Binding-loop replacements in a nanobody against an anti-sigma factor antagonist

The starting design was a 124-residue nanobody (VHH), modelled with all three binding loops against an anti-sigma factor antagonist from Chlorobiaceae. All structures and outcomes were computed, not determined by experiment.

Target sequence: MIFHLDTSTGQSVGIVTLKNRIDASNSSELQKVFTQWLQQASVFIFDCKELDFIDSSGLGAIVSCLRKALEQHGDLKLAALGPKVSMIFELTKAKQLFSIFSDATEALQSFSTVGTK

Starting sequence: QVQLQESGGGLVQAGGSLRLSCTTSGFISGVRFSSWFRQAPGEEREFVGAIDVFGTSTDYADSVKGRFTISRDNAKNTFYLQMNSLKTEDTAVYYCAKILQGALYGRPEVYDYWGQGTQVTVSS

A model of the two together, with the target as the first chain:
């Protein structure tokens, strides 16, 4: 997992790159580090371009991150879901919970329209 | 097309109670807040309150705090505004709305989905 802060839109956006797999072995770590990242930003993009696998524990962790971001009046958006990961989101109806974009650039631009108001 | 429809408006005496409902026809992906606004004649649309997608975080305008409560029933695709201790100043058309972002939910111009409105009249 890689984190960086993007300020190009005029607000701080946390960009998290998820790699390989998020499952029971690392879902608790994701939630722990996300609490730390919430100290630096309230709006986030999870870039899933390099995410090959997710299970129910990994999905639960991402939903928990969304909940925590909303508690701080922020948001969490997803980008670049691969076909297998997208299928898991569809079958579990987790797509209902998220704004999902084709890539991180498009997701980032979605925050700039809000930031100009 | 997805539509929001309010119900439960009407005439009520000051000090009384009323419950508004907002039912969504169909599905909306990525909703962050479900919210109530109101508009009195000659005034701008005013934020009343909001509830998040998980049903755990709420926010209310200061003028209604302690008197109004937002809740939801996902099985019925419906969320509610319980209005207690009503005042004549609460007289307005009440609108439900849904926003696809977690910020600025108090600003009506950023909302993506709106109901048609229901009249609430509070008599003295």
């Amino acid at each position: 997992m890689i984190f960086h802060l993007d300020t190009s839109t005029g607000q701080s956006v946390g960009i998290v790159t998820l790699k390989n797999r998020i499952d029971a072995s690392n879902s608790s770590e994701l939630q722990k580090v996300f609490t730390q990242w919430l100290q630096q930003a309230s709006v986030f993009i999870f870039d899933c371009k390099e995410l090959d696998f997710i299970d129910s524990s990994g999905l639960g962790a991402i939903v928990s991150c969304l909940r925590k971001a909303l508690e701080q009046h922020g948001d969490l958006k997803l980008a670049a879901l691969g076909p297998k990961v997208s299928m898991i989101f569809e079958l579990t109806k987790a797509k209902q919970l998220f704004s999902i974009f084709s890539d991180a650039t498009e997701a980032l631009q979605s925050f700039s329209t809000v930031g100009t108001k | 097309q997805v539509q929001l429809q309010e119900s439960g408006g009407g005439l009520v005496q000051a000090g009384g109670s009323l419950r508004l409902s907002c039912t969504t026809s169909g599905f909306i992906s990525g909703v962050r807040f479900s919210s109530w606004f109101r508009q009195a004649p000659g005034e701008e649309r005013e934020f009343v309150g909001a509830i998040d997608v998980f049903g755990t975080s709420t926010d209310y305008a200061d003028s209604v705090k302690g008197r109004f409560t937002i809740s939801r029933d996902n099985a019925k695709n419906t969320f509610y505004l319980q209005m207690n201790s009503l005042k004549t100043e609460d007289t307005a058309v009440y609108y439900c709305a849904k926003i696809l972002q977690g910020a600025l939910y108090g600003r009506p111009e950023v909302y993506d989905y709106w109901g048609q409105g229901t009249q609430v009249t509070v008599s003295s």

Numbering ran sequentially along each chain. In the binder's CDR1, F27 and G30 met target Q96, while R32 formed a salt bridge with target D75 and hydrogen bonds to the target backbone at L76 and L97. CDR2 laid F54 against target helix residues V63, L66, R67 and L70. CDR3 reached target H73, D75, V114 and K117. Each design was compared with the best so far, termed the parent sequence.

With L to R at position 100 and A to P at position 103, the first design was predicted to rank far above the starting sequence. Binder R100, like the leucine, only grazed target D75 and S99. Binder P103 settled against target V43 and G74, where alanine had made little contact. The ring may have filled space and stiffened CDR3, although neither replacement was isolated. Both were carried forward.

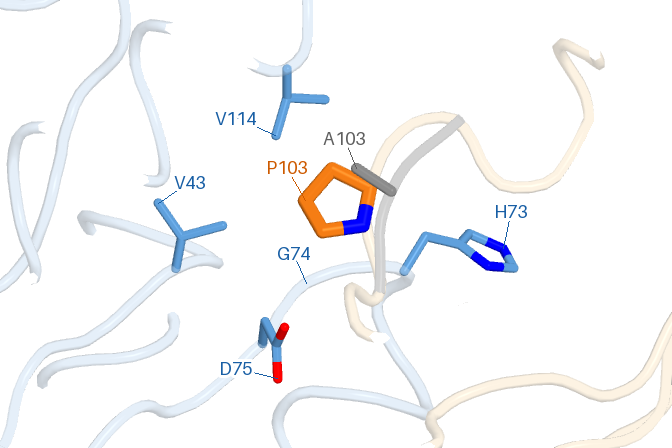
Binder A to P at position 103, with the old side chain gray, the new one orange, and target V43, H73, G74, D75 and V114 blue. Only one of the repeated predictions is pictured each time, with dashes for its possible hydrogen bonds; a bond that most other predictions lack is treated as absent in the text.

Combining G to Q at position 30 with F to R at position 54 was computed to be strongly unfavorable. No reliable binding arrangement emerged. Binder G30 had shared a backbone hydrogen bond with target Q96, and binder F54 had covered a largely hydrophobic patch. Arginine would plausibly suit that patch poorly, especially beside the target's positive R67, but either replacement could have been responsible.

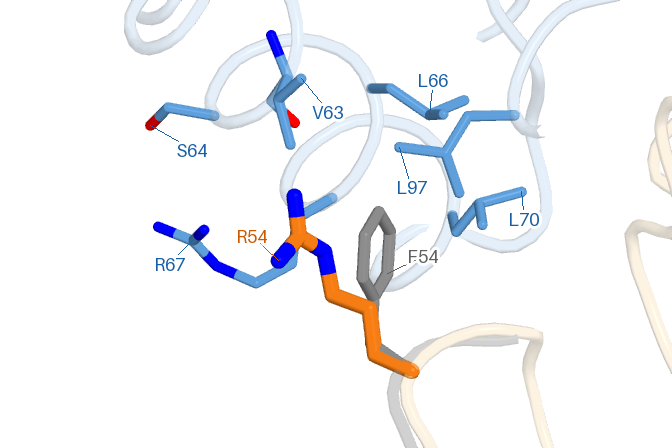
Binder F to R at position 54, overlaid on the parent's pose, with target V63, L66, R67, L70 and L97.

Swapping Q to S at position 101 and V to G at position 110 left predicted binding about equal, and neither was retained. Binder Q101 had rested on target V114, whereas serine only skimmed target D75. Binder position 110 made no lasting contact in either form. The glutamine's packing therefore appeared dispensable.

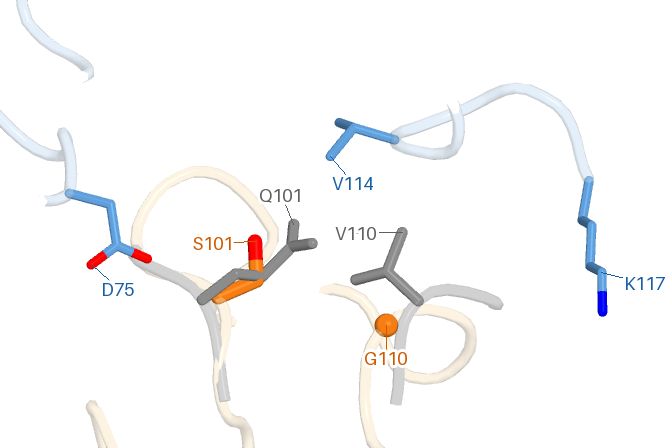
Binder Q to S at position 101 and V to G at position 110, with target D75, V114 and K117.

The predicted outcome for G to I at position 102 with D to G at position 112 was a large loss. Binder G102 had hydrogen-bonded to target D75 through its backbone; isoleucine instead pressed against target L70, H73, G74 and D75. Nearby binder P103 and Y105 lost packing contacts, suggesting that the bulk displaced the loop. Binder position 112 stayed out of steady contact.

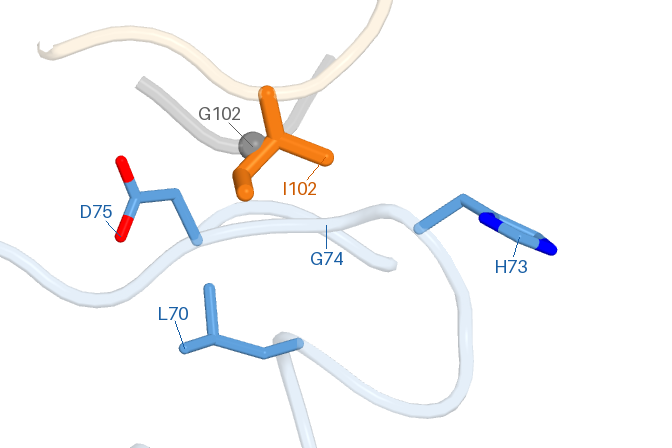
Binder G to I at position 102, with target L70, H73, G74 and D75.

With R to N at position 32 and L to K at position 104, the design was predicted to rank far below the parent sequence. It could not be placed reliably on the target. Short, neutral asparagine could not reproduce binder R32's salt bridge to target D75, and lysine put a charge where binder L104 had met hydrophobic target V114. Either change might explain the result.

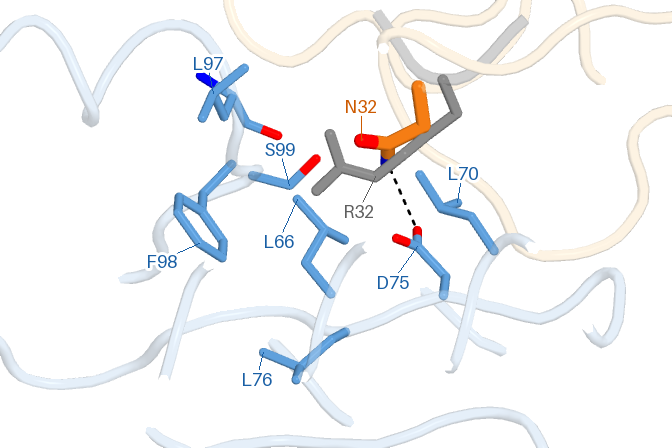
Binder R to N at position 32, with target L66, L70, D75, L76 and L97.

The single replacement of F to W at position 33 was computed to be favorable and entered the parent sequence. Phenylalanine had brushed target L70, and tryptophan brushed both L70 and H73. The larger ring may have fitted the interface edge better or supported the binder's loops, but such light contacts did not establish a cause.

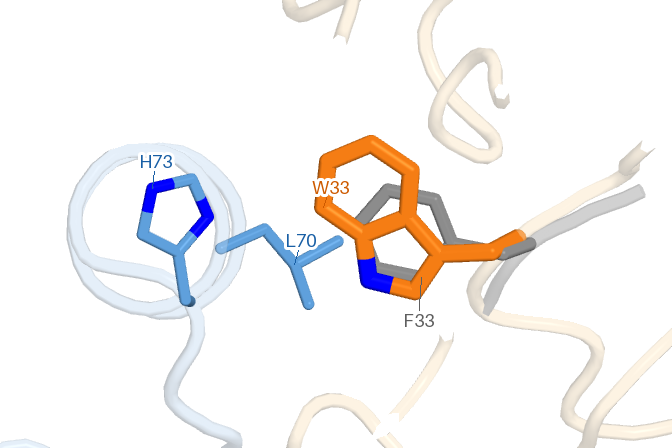
Binder F to W at position 33, with target L70 and H73.

Swapping R to Y at position 32 and R to Y at position 107 gave a much weaker predicted binder. The modelled complex was too uncertain to interpret. Binder R107 had no persistent target contact in the parent sequence, so removal of binder R32's charge and hydrogen bonds was the likelier cause, though it was not tested alone.

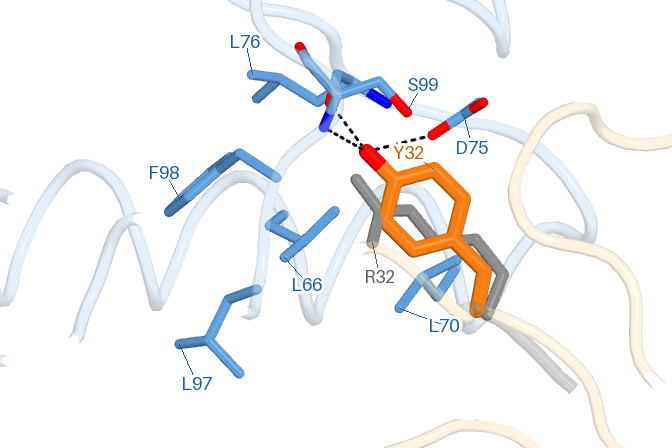
Binder R to Y at position 32, with target L66, L70, D75, L76 and L97.

For Y to T at position 105 with E to K at position 109, the computed outcome was a loss. Binder Y105 had both hydrogen-bonded to and lain against target H73, which threonine was probably too short to reach. Binder K109 lacked the glutamate's faint contact with target K117. Binder W33 and L104 now met target H73, the leucine leaving target V114, but this apparently did not compensate.

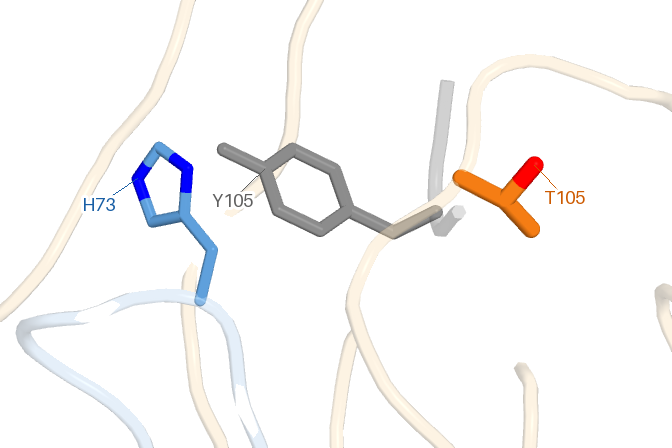
Binder Y to T at position 105, with target H73.

With E to S at position 109 alone, the design was predicted to rank alongside the parent sequence, which was kept. Both side chains only grazed target K117, suggesting that the negative charge contributed little.

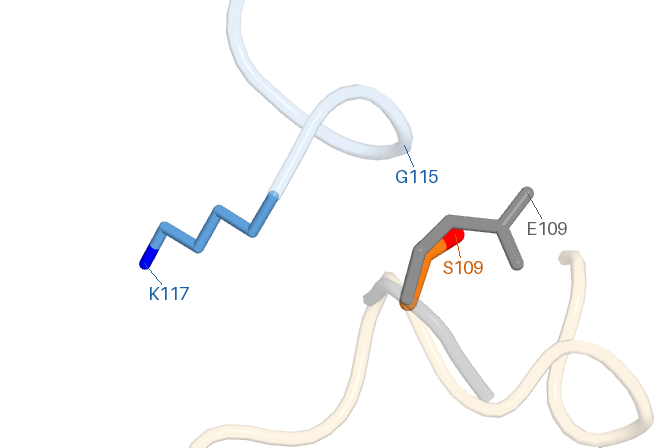
Binder E to S at position 109, with target G115 and K117.

The replacement of G to L at position 102 was computed to be strongly unfavorable. Leucine lay against target H73, G74 and D75, but the backbone hydrogen bond to D75 disappeared. Binder P103 and L104 also lost their packing against target G74 and V114. This single change supported the inference that the loop needed a very small residue here to sit closely.

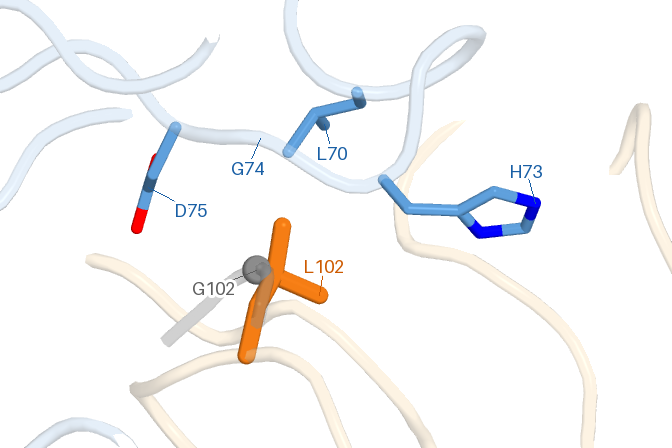
Binder G to L at position 102, with target L70, H73, G74 and D75.

Swapping D to N at position 52 and P to A at position 103 left the binder much weaker in prediction. Binder position 52 kept its marginal contact with target L70, while alanine gave up the proline's close fit against target V43 and G74. This agreed with the first design in pointing to the proline, although a second replacement was again present.

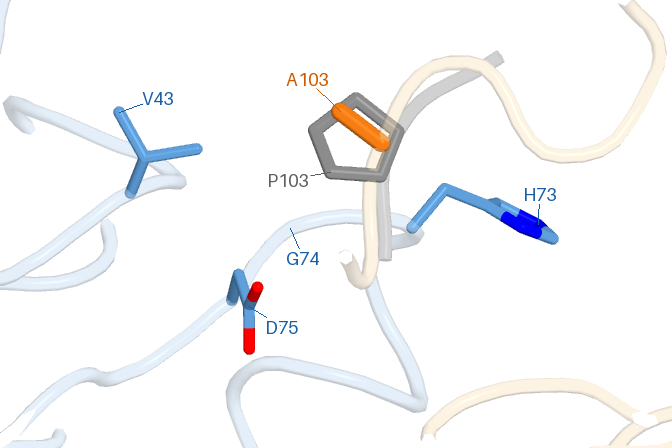
Binder P to A at position 103, with target V43, H73, G74 and D75.

The predicted outcome for G to I at position 30 with D to S at position 52 was a gain, and both were carried forward. Binder I30 preserved the backbone hydrogen bond with target Q96 and added packing against target L97, F98 and S99. Binder S52 had no steady contact, so the added nonpolar surface was the more visible, though unproven, explanation. Binder R32 lost its hydrogen bond to target L76, which was evidently not essential.

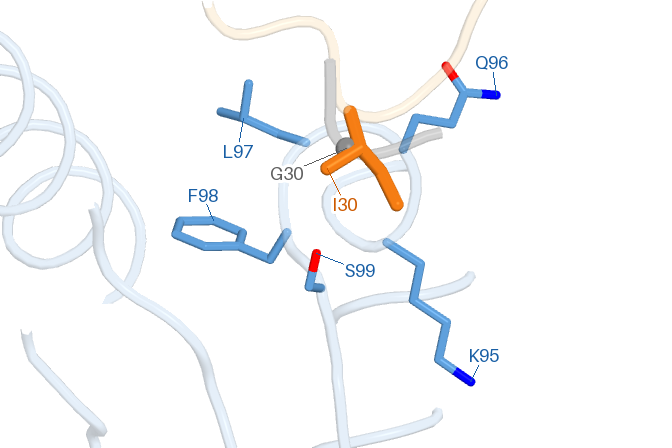
Binder G to I at position 30, with target Q96, L97, F98 and S99.

With S to M at position 29 and S to G at position 57, the design was predicted to rank far below the parent sequence. Binder S29 had sat against target Q96, and binder S57 against target E71. Methionine lost the former contact and glycine kept only a trace of the latter. These losses, or altered loop shapes, may have outweighed a new hydrogen bond from binder T56 to target E71.

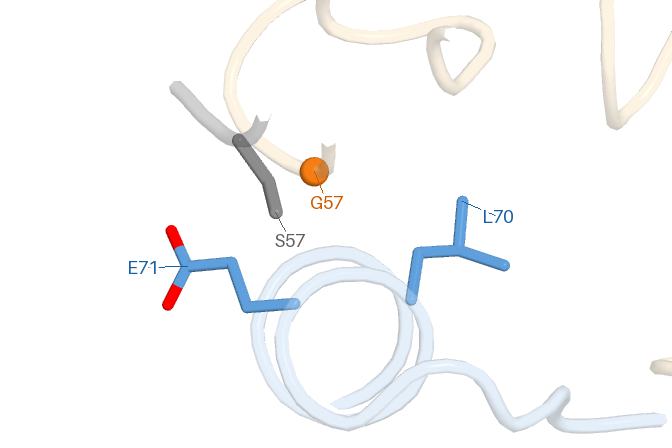
Binder S to G at position 57, with target L70 and E71.

Together, L to F at position 104 and D to Q at position 112 had essentially no computed effect and were not adopted. Phenylalanine kept the leucine's contact with target V114 and extended to G115, while binder position 112 remained unengaged. Either hydrophobic side chain seemed sufficient for this surface.

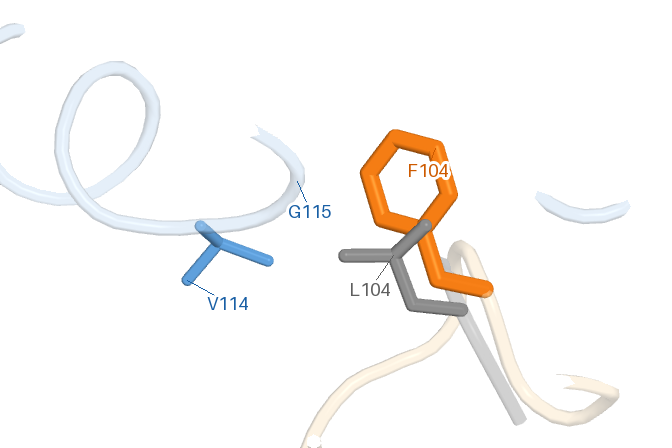
Binder L to F at position 104, with target V114 and G115.

Swapping Q to E at position 101 gave a much weaker predicted binder. Glutamine had only skimmed target D75 and V114, whereas glutamate formed a salt bridge with target K77. Binder W33 and S52 also gained packing, while binder I30 lost its contact with target L97. These contacts did not readily explain the size of the drop. Repulsion from nearby target D75, or the cost of partly burying a charge, may have exceeded the bridge's benefit.

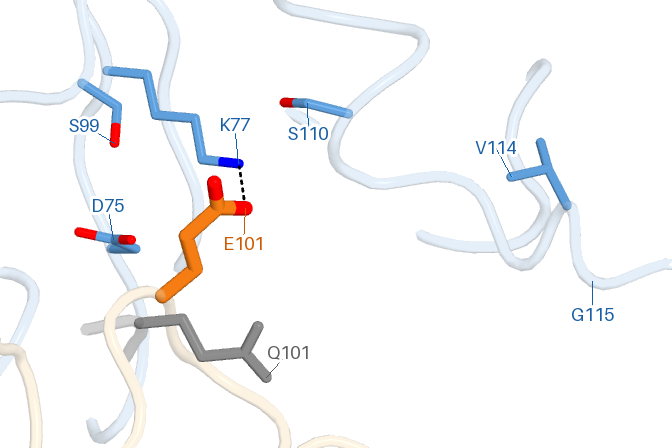
Binder Q to E at position 101, with target D75, K77, S99 and V114.

The best design overall came from the twelfth comparison and differed from the start by I30, W33, S52, R100 and P103. It was predicted to bind far better than the starting design, with a confidently modelled interface.

Final sequence: QVQLQESGGGLVQAGGSLRLSCTTSGFISIVRWSSWFRQAPGEEREFVGAISVFGTSTDYADSVKGRFTISRDNAKNTFYLQMNSLKTEDTAVYYCAKIRQGPLYGRPEVYDYWGQGTQVTVSS

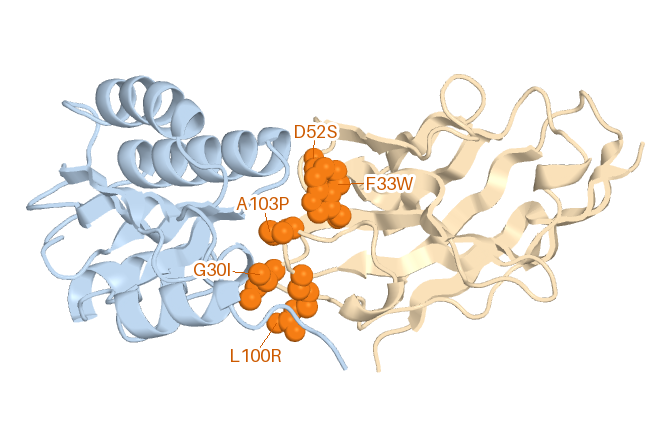
The whole final complex, with the target pale blue, the binder pale orange and side chains differing from the start as orange spheres.

Overall, the predictions favored a binder with arginine at position 32 paired with target D75, and a hydrophobic ring at 54 over the target helix around L66 and L70. In CDR3 they favored glycine at 102 for a close backbone approach, proline at 103 against target G74, leucine or phenylalanine at 104 against target V114, and tyrosine at 105 against target H73. Tryptophan was preferred at binder position 33, as were nonpolar isoleucine at 30 and small, polar serines at 29 and 57. Among these preferences, only those at 33 and 102 rested on single replacements. The predictions argued against bulk at binder position 102 and glutamate at 101 and, less directly, against replacing R32 or putting a positive charge at 54. Added contacts alone did not ensure better predicted binding.